The target was the Tox-REase-5 domain-containing protein from Rhodococcus.

Target sequence: MPSTLTNDGPGQWEYPNRGGTSERAGAYEEQVTGSPAGVEYAIPKADGSGNVLFDGWDPDAGESGRLIEAKGPGYEWMVGDDGQFKPNMGAAKSLPDQLRRQSEAAEATGAEIEWRVAEERVAEAIEDMIEEAGYENITVKYVPPE

Starting minibinder sequence: RLSVKDPELREKILELMESSTDFYRENYDEDEYGEKSDEEYAEIFSNLIIEEAGGVENPEEVREEIRERLREAFKKVREARKASR

In silico complex, binder last:
Amino acid sequence: MPSTLTNDGPGQWEYPNRGGTSERAGAYEEQVTGSPAGVEYAIPKADGSGNVLFDGWDPDAGESGRLIEAKGPGYEWMVGDDGQFKPNMGAAKSLPDQLRRQSEAAEATGAEIEWRVAEERVAEAIEDMIEEAGYENITVKYVPPE
Amino acid sequence: RLSVKDPELREKILELMESSTDFYRENYDEDEYGEKSDEEYAEIFSNLIIEEAGGVENPEEVREEIRERLREAFKKVREARKASR
């Protein structure tokens, strides 16, 4: 029984039945979080309207723990030659929205967020989004799949 | 089902469709993006897949085939999310 899934941080572990995650995406999530695929960590939204979900929580990382988001392989083609997500793709809107929601929810907790990203060009594009928006509680780490 | 004769090109297109479905699953939450239809998302990704694949002989025909299959895949994702709540 993994003892790393304790509710000793700012949120709570959830075991949603979310429908099929691809084998590729699930394997990467397990690699970078150390948690079983499909397990998520829920932080209450600042406005009380529900929760924001993260792929993992590491209470021993940094000064106040670290929230983990995994972005597995398969996204690289969505990044254009200019190093940014193509403007007609939903990623150009949905990823900034996810970053904002996660940043706002985590700020109240003091925890920092690390996005672990399987593809280097994707990691760089997300990092540019974060820098452009000015979020100080999110970092990106390129972690190639094992 | 895809009208693409070149097996390498067909495999590339199938991979791009899988990636689009994975992206949809991770990033398009019905509660937040419910104003857009599966048709709108399928239209966007089918156009981008044809552009990325390059070299498709009958691009309008293949794009329509991709769009229909993506629409069905995205619908299954939304239905699976509702069933799990």
């Amino acid at each position: 029984m993994p003892s790393t899934l304790t509710n000793d941080g700012p949120g709570q572990w959830e075991y949603p039945n979310r429908g099929g995650t691809s084998e590729r995406a699930g394997a990467y999530e397990e690699q970078v979080t150390g948690s079983p695929a499909g397990v998520e960590y829920a932080i209450p939204k600042a406005d009380g309207s529900g929760n924001v979900l993260f792929d993992g929580w590491d209470p021993d990382a940094g000064e106040s723990g670290r929230l983990i988001e995994a972005k597995g392989p398969g996204y690289e083609w969505m990044v254009g030659d200019d190093g940014q997500f193509k403007p007609n793709m939903g990623a150009a809107k949905s990823l900034p929205d996810q970053l904002r929601r996660q940043s706002e929810a985590a700020e109240a907790t003091g925890a920092e967020i690390e996005w672990r990203v399987a593809e280097e060009r994707v990691a760089e594009a997300i990092e540019d989004m974060i820098e452009e928006a000015g979020y100080e509680n999110i970092t990106v780490k390129y972690v190639p799949p094992e | 089902r895809l009208s693409v004769k070149d097996p390498e090109l067909r495999e590339k297109i199938l991979e791009l469709m899988e990636s689009s479905t994975d992206f949809y699953r991770e990033n398009y939450d019905e509660d937040e993006y419910g104003e857009k239809s599966d048709e709108e998302y399928a239209e966007i990704f089918s156009n981008l897949i044809i552009e990325e694949a390059g070299g498709v002989e009958n691009p309008e025909e293949v794009r329509e085939e991709i769009r229909e299959r993506l629409r069905e895949a995205f619908k299954k994702v939304r239905e699976a999310r509702k069933a799990s709540r």

All structures and binding outcomes described here were computed, and none was checked by experiment.

## Candidate 1

Arg81Lys, in binder helix 4, left predicted binding essentially unchanged. The arginine had sat near the like charge of target Arg18, whereas the lysine made no steady contact. Any relief from repulsion may have been offset by the loss of a salt bridge between binder Glu52 and target Lys86. The starting design remained the parent sequence.

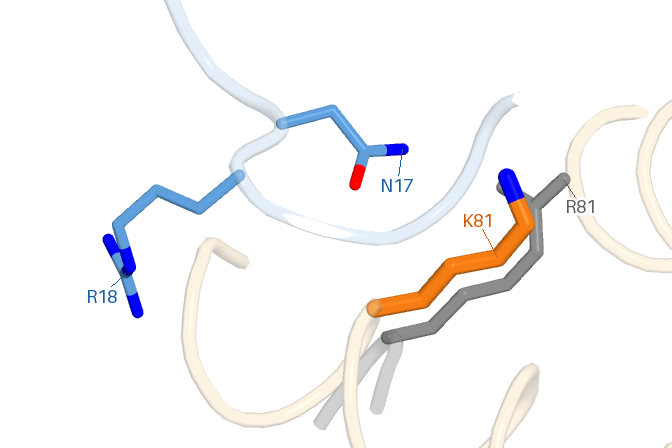
Arg81Lys near target Asn17 and Arg18, with the old side chain in gray, the new one in orange and target residues in blue. Throughout, dashed lines are the polar contacts of just the one model drawn; the discussion ignores those that don't recur across predictions.

## Candidate 2

Glu18Tyr, Phe23Leu and Ser84Tyr were together disfavored by the calculation and dropped. In the parent, helix 1 residue Phe23 lay against target Tyr75, Met78, Gly90 and Ala91. Binder Ser84 hydrogen-bonded to the backbone of target Asn17, while binder Glu18 made only glancing contacts. The candidate could not be placed reliably, perhaps because leucine covered less of that largely nonpolar patch.

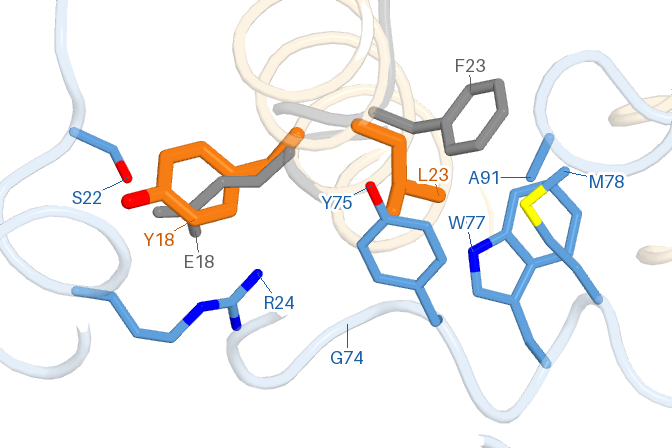
Phe23Leu and Glu18Tyr with target Ser22, Arg24, Tyr75, Met78 and Ala91.

## Candidate 3

Predicted binding was weaker with Ser19Gly and Glu26Tyr, both in helix 1, and neither was kept. Binder Ser19 had hydrogen-bonded to target Arg24 and the Gly74 backbone, and binder Glu26 had paired with target Lys71 and hydrogen-bonded to Tyr75. No dependable pose emerged. Losing a hydroxyl and a charge could explain this, as could glycine's tendency to loosen helices.

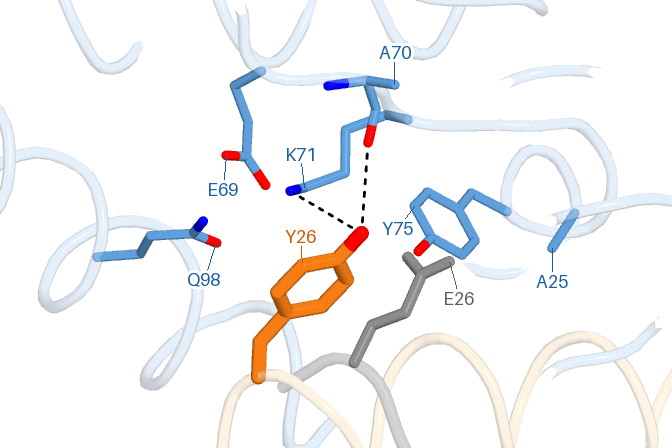
Glu26Tyr with target Lys71, Tyr75 and Gln98.

## Candidate 4

Glu26Gln, Tyr28Asp and Tyr33Glu were computed to be roughly neutral, so the parent stood. Binder Gln26 exchanged the salt bridge to target Lys71 for hydrogen bonds involving target Lys71, Gly72 and Gln98, and kept the bond to Tyr75, suggesting that the charge was dispensable. Binder loop position 28 made no steady contact either way, while position 33 in helix 2 lost its packing against target Ser94.

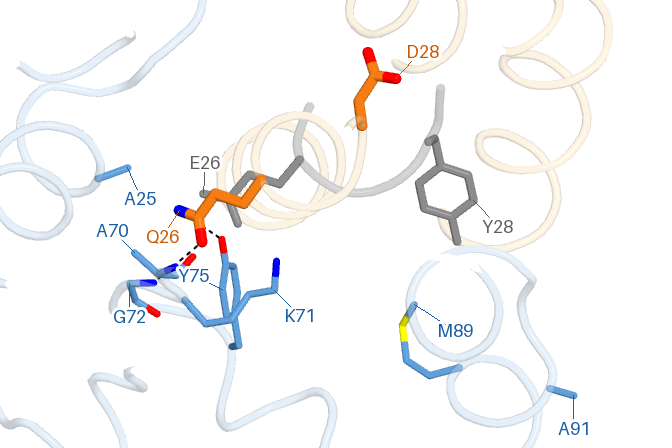
Glu26Gln and Tyr28Asp with target Lys71, Gly72, Tyr75 and Met89.

## Candidate 5

Leu48Phe and Ser84Asn were expected to enhance affinity and entered the parent sequence. In helix 3, Phe48 kept the leucine's contacts with target Trp77 and Met89 and also reached Lys86, while neighboring binder Phe45 gained target Met78. Binder Asn84 still touched target Asn17 but lacked the serine's hydrogen bond. The larger aromatic surface seemed the likelier source of the gain, although neither substitution was tested alone.

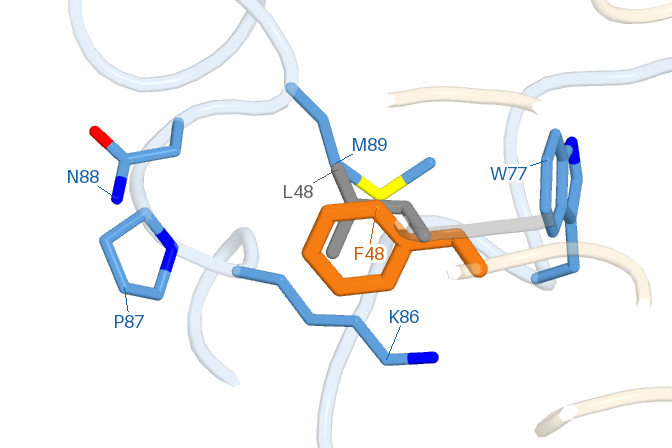
Leu48Phe with target Trp77, Lys86 and Met89.

## Candidate 6

On its own, Arg81Tyr was expected to hurt, and it was discarded. The arginine had only grazed target Arg18, and the tyrosine found no lasting partner. Elsewhere, binder Asn27 lost a hydrogen bond to target Ser94, and binder Glu32 approached the like charge of target Asp97. Any penalty may therefore have been indirect.

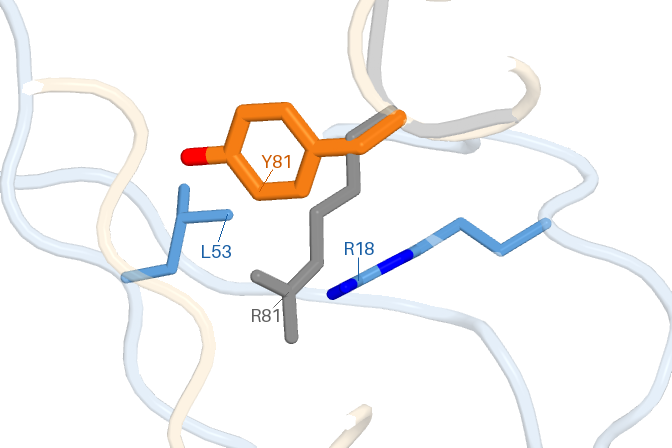
Arg81Tyr with target Arg18 and Leu53, the old binder superimposed on the new pose.

## Candidate 7

The calculation strongly disfavored Asp22His, Phe45Ala and Asn84Val, which were rejected. Binder Asp22 had formed a hydrogen bond with target Ser22 and a salt bridge with Arg24. Binder Phe45 had rested on target Trp77, Met78 and Met89, and binder Asn84 on target Asn17. Removing a polar anchor and a hydrophobic one together plausibly explained why no convincing complex formed.

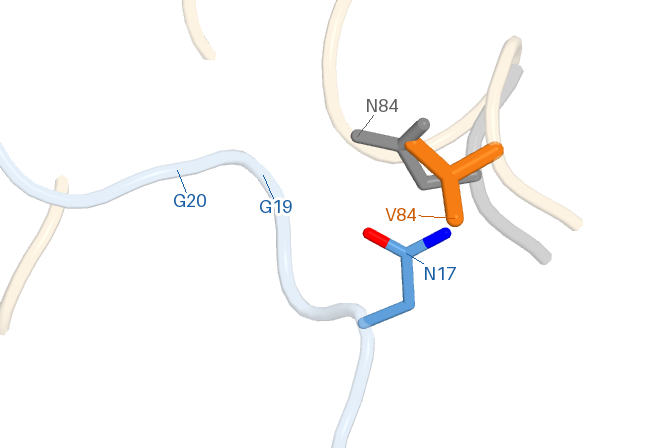
Asn84Val with target Asn17, Gly19 and Gly20, the candidate superimposed on the parent's pose.

## Candidate 8

With Glu18Lys and Asp29Glu, predicted binding was far weaker, and the parent was retained. Binder Glu18 had lain against target Arg24, while loop residue Asp29 had no steady partner. A lysine beside that arginine would be expected to repel it, but the pose was uncertain and the loop substitution may also have contributed.

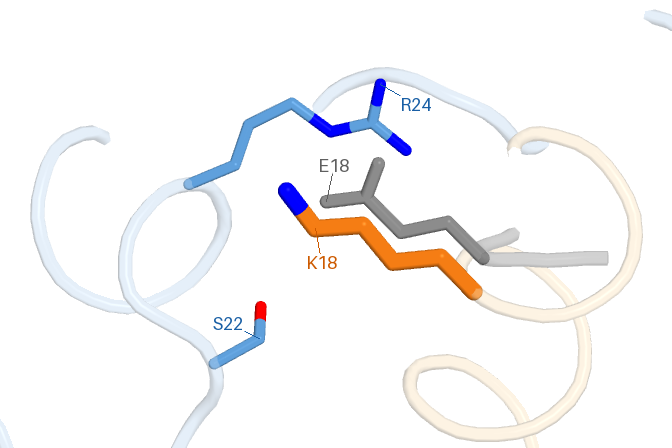
Glu18Lys with target Ser22 and Arg24.

## Candidate 9

Lys75Arg and Val77Ile, both in binder helix 4, were computed to be favorable and were carried forward. Neither position steadily touched the target before or after, and binder Arg25 lost its hydrogen bond to the backbone of target Gly20. The contacts did not explain the gain, though both new residues generally suit helices somewhat better.

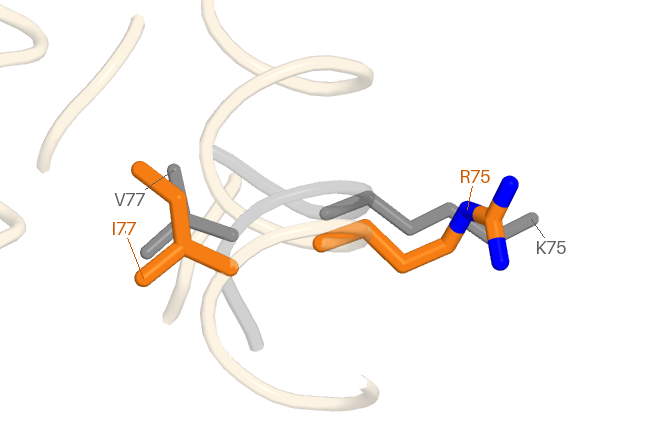
Lys75Arg and Val77Ile, with no target residue near enough to be drawn.

## Candidate 10

Ser20Arg, Phe23Tyr and Phe45Met were expected to reduce affinity sharply and were not adopted. Binder Ser20 had just brushed target Trp77, while the two phenylalanines had covered a surface including target Tyr75, Trp77, Met78 and Met89. The model found no reliable placement. A bulky charge, an added hydroxyl or a lost ring could each have disturbed this hydrophobic region.

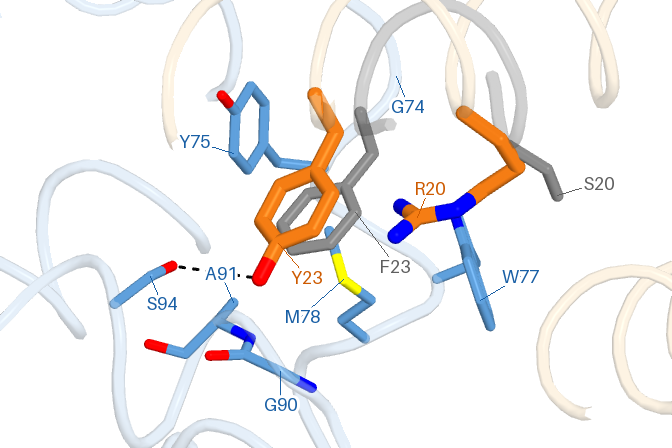
Phe23Tyr and Ser20Arg with target Tyr75, Trp77, Met78 and Ala91.

## Candidate 11

Glu32Val, in helix 2, gave stronger predicted binding and joined the parent sequence. The glutamate had hardly reached target Lys93, whereas valine settled against target Gly90, Lys93 and Ser94. Several helix 1 hydrogen bonds also rearranged. A compact nonpolar side chain apparently suited this spot better than an acid, consistent with the nonpolar surface that lysine's long hydrocarbon stem can offer.

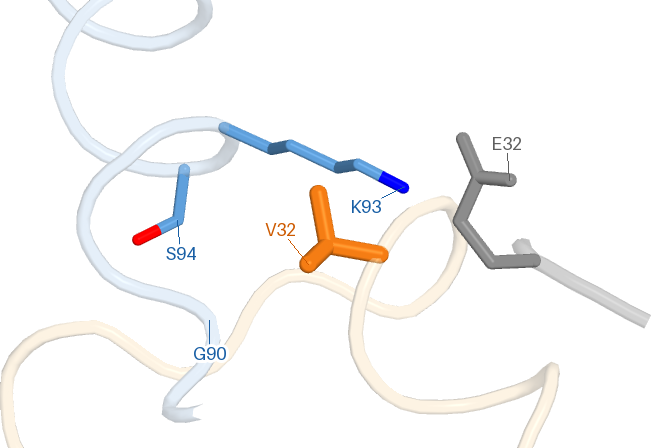
Glu32Val with target Gly90, Lys93 and Ser94, the old binder superimposed on the new pose.

## Candidate 12

Glu15Asp made little difference to predicted binding and was left out. In the parent, this helix 1 glutamate had no steady target contact, while the aspartate formed a salt bridge with target Arg24. The extra pairing may have added little because binder Asp22 already engaged that arginine. Binder Glu26 also moved near the like charge of target Glu29.

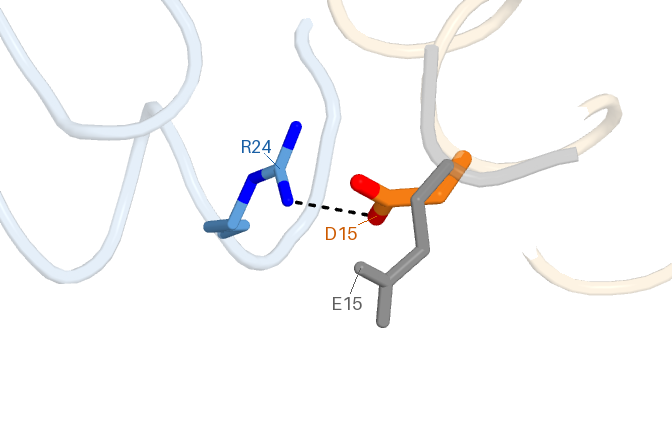
Glu15Asp with target Arg24.

## Candidate 13

Phe23Tyr with Ile49Val was computed to be highly unfavorable, leaving the parent unchanged. Binder Phe23 had nestled against target Tyr75, Met78 and Ala91, and Ile49 in helix 3 against target Trp77. The candidate had no trustworthy pose. Burying a hydroxyl without a partner is costly and could explain the result, but the shorter valine might also have weakened packing.

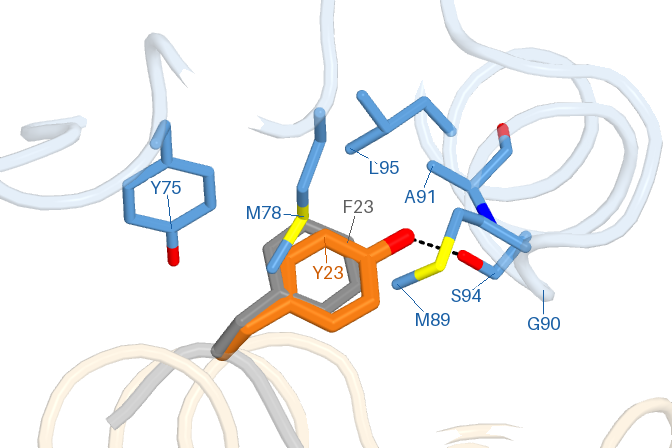
Phe23Tyr with target Tyr75, Met78, Ala91 and Leu95.

## Candidate 14

Asp29Glu and Asn84Ile were expected to hurt and were set aside. Either acid at binder position 29 formed a salt bridge with target Arg101 while sitting near target Asp97. Binder Ile84 lost a faint contact with target Asn17. Binder Ser19 switched its hydrogen bond from target Arg24 to Trp77 and stopped packing against Gly74, but these shifts offered no clear explanation.

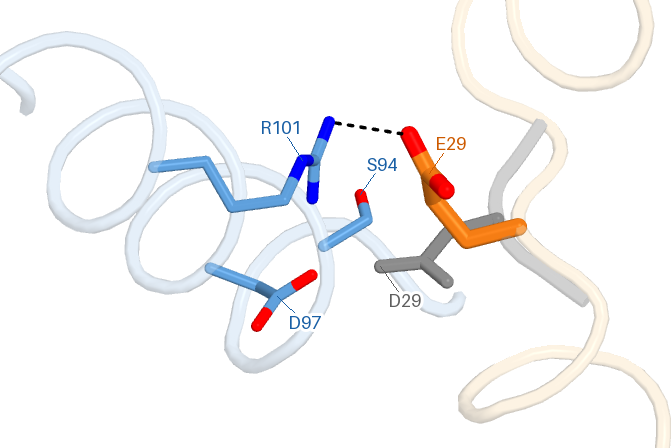
Asp29Glu with target Ser94, Asp97 and Arg101.

## Candidate 15

The calculation was largely indifferent to Leu16Met and Glu18Trp, so neither was retained. In helix 1, Met16 preserved the contact with target Trp77, and Trp18 spread over target Ser22 and Arg24. Binder Ser19 and Asp22 lost their bonds to that arginine and gained hydrogen bonds to target Trp77 and Tyr75, respectively. Gains and losses may have canceled.

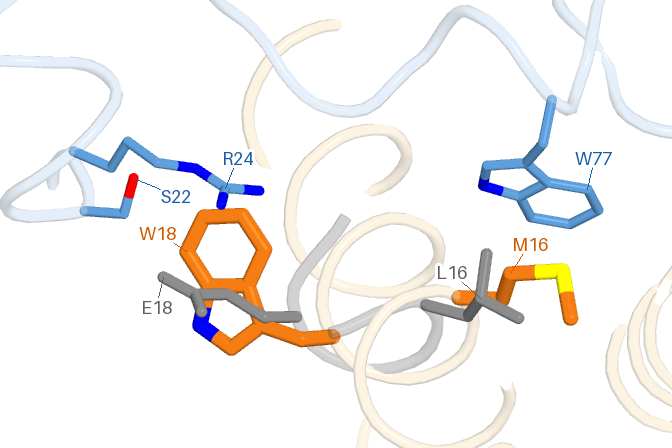
Glu18Trp and Leu16Met with target Ser22, Arg24 and Trp77.

## Candidate 16

Asp22Lys, Phe23Tyr and Asn84Tyr made predicted binding much weaker and were discarded. The first replaced target Arg24's acidic partner with a positive charge, and the second again added a hydroxyl to the ring facing target Tyr75, Met78 and Ala91. Both seemed likelier causes than the change to binder Asn84, which had scarcely touched the target, but no reliable pose was available to check.

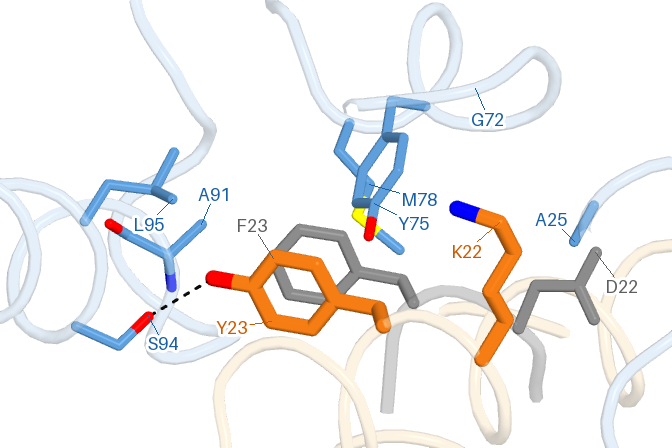
Phe23Tyr and Asp22Lys with target Ala25, Tyr75, Met78 and Ala91.

## Candidate 17

Leu16Pro, Glu26Thr and Asn27His were heavily disfavored by the calculation, and the parent stood. Binder Leu16 had leaned on target Trp77, and binder Asn27 had hydrogen-bonded to target Lys71 and Tyr75. Binder Glu26 had made only marginal contacts. The candidate's placement was unresolved, possibly because proline distorted helix 1 or histidine could not reproduce the asparagine's bonds.

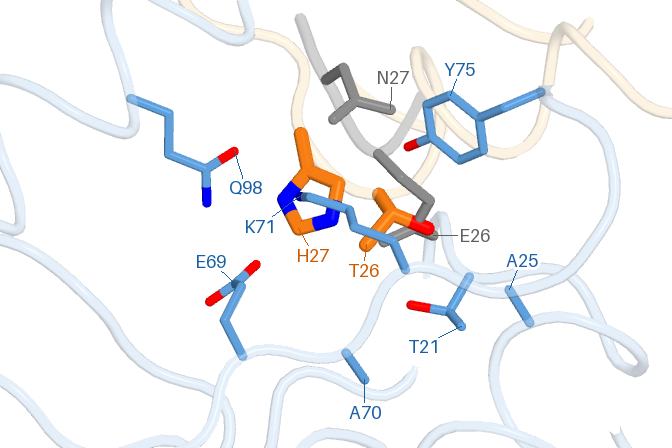
Asn27His and Glu26Thr with target Thr21, Ala25, Lys71 and Tyr75.

## Candidate 18

Asp6Asn, Met17Ile and Glu68Lys were expected to help and were adopted. These binder positions, in a loop, helix 1 and helix 4 respectively, had no steady target contacts before or after. Binder Asn84 gained packing against target Pro16, while binder Glu26 neared the like charge of target Glu29. The contacts left the gain unexplained, though changes in internal packing or overall charge were possible causes.

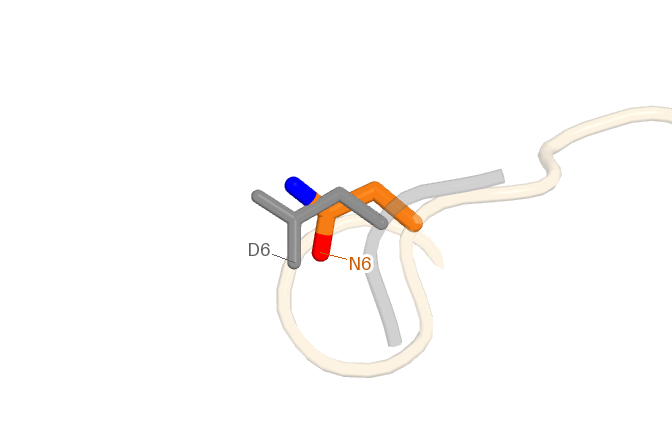
Asp6Asn, with no target residue within drawing range.

## The resulting design

Candidate 18 was the best overall, with far stronger predicted binding than the starting design. It carried Asp6Asn, Met17Ile, Glu32Val, Leu48Phe, Glu68Lys, Lys75Arg, Val77Ile and Ser84Asn.

Final sequence: RLSVKNPELREKILELIESSTDFYRENYDEDVYGEKSDEEYAEIFSNFIIEEAGGVENPEEVREEIRKRLREAFRKIREARKANR

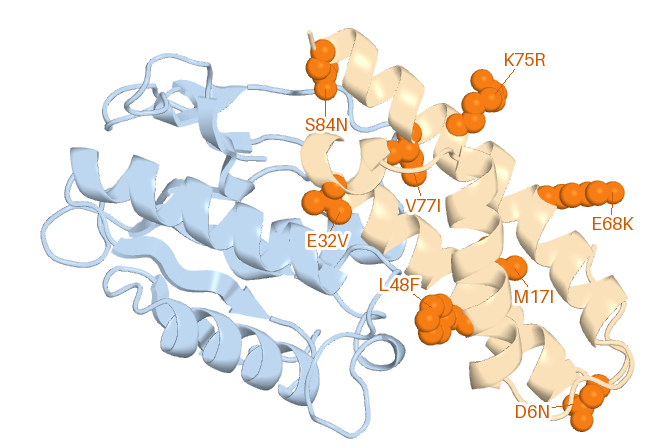
The final complex, with the target in pale blue, the binder in pale orange and side chains differing from the start as orange spheres.

## What the predictions favored

The predictions favored hydrophobic coverage of target Tyr75, Trp77, Met78 and Met89, supplied by binder phenylalanines at 23, 45 and 48 together with Leu16 and Ile49. A small nonpolar residue suited binder position 32, where valine gave the only computed gain traced to a single substitution.

Around this core, the favored design kept polar partners for the target's basic residues. Binder Ser19 and Asp22 engaged target Arg24, and binder Asn27 bonded to target Lys71. Binder Asp29, Glu35 and Glu52 paired with target Arg101, Lys93 and Lys86, respectively. Another acid contact with target Arg24 brought no clear predicted benefit.

The calculations argued against replacing binder Phe23, even with tyrosine, or giving up the ring at 45. They also disfavored lysine at 18 or 22, near target Arg24, and proline at 16 or glycine at 19 within helix 1. Each of these cautions was inferred from candidates carrying several substitutions.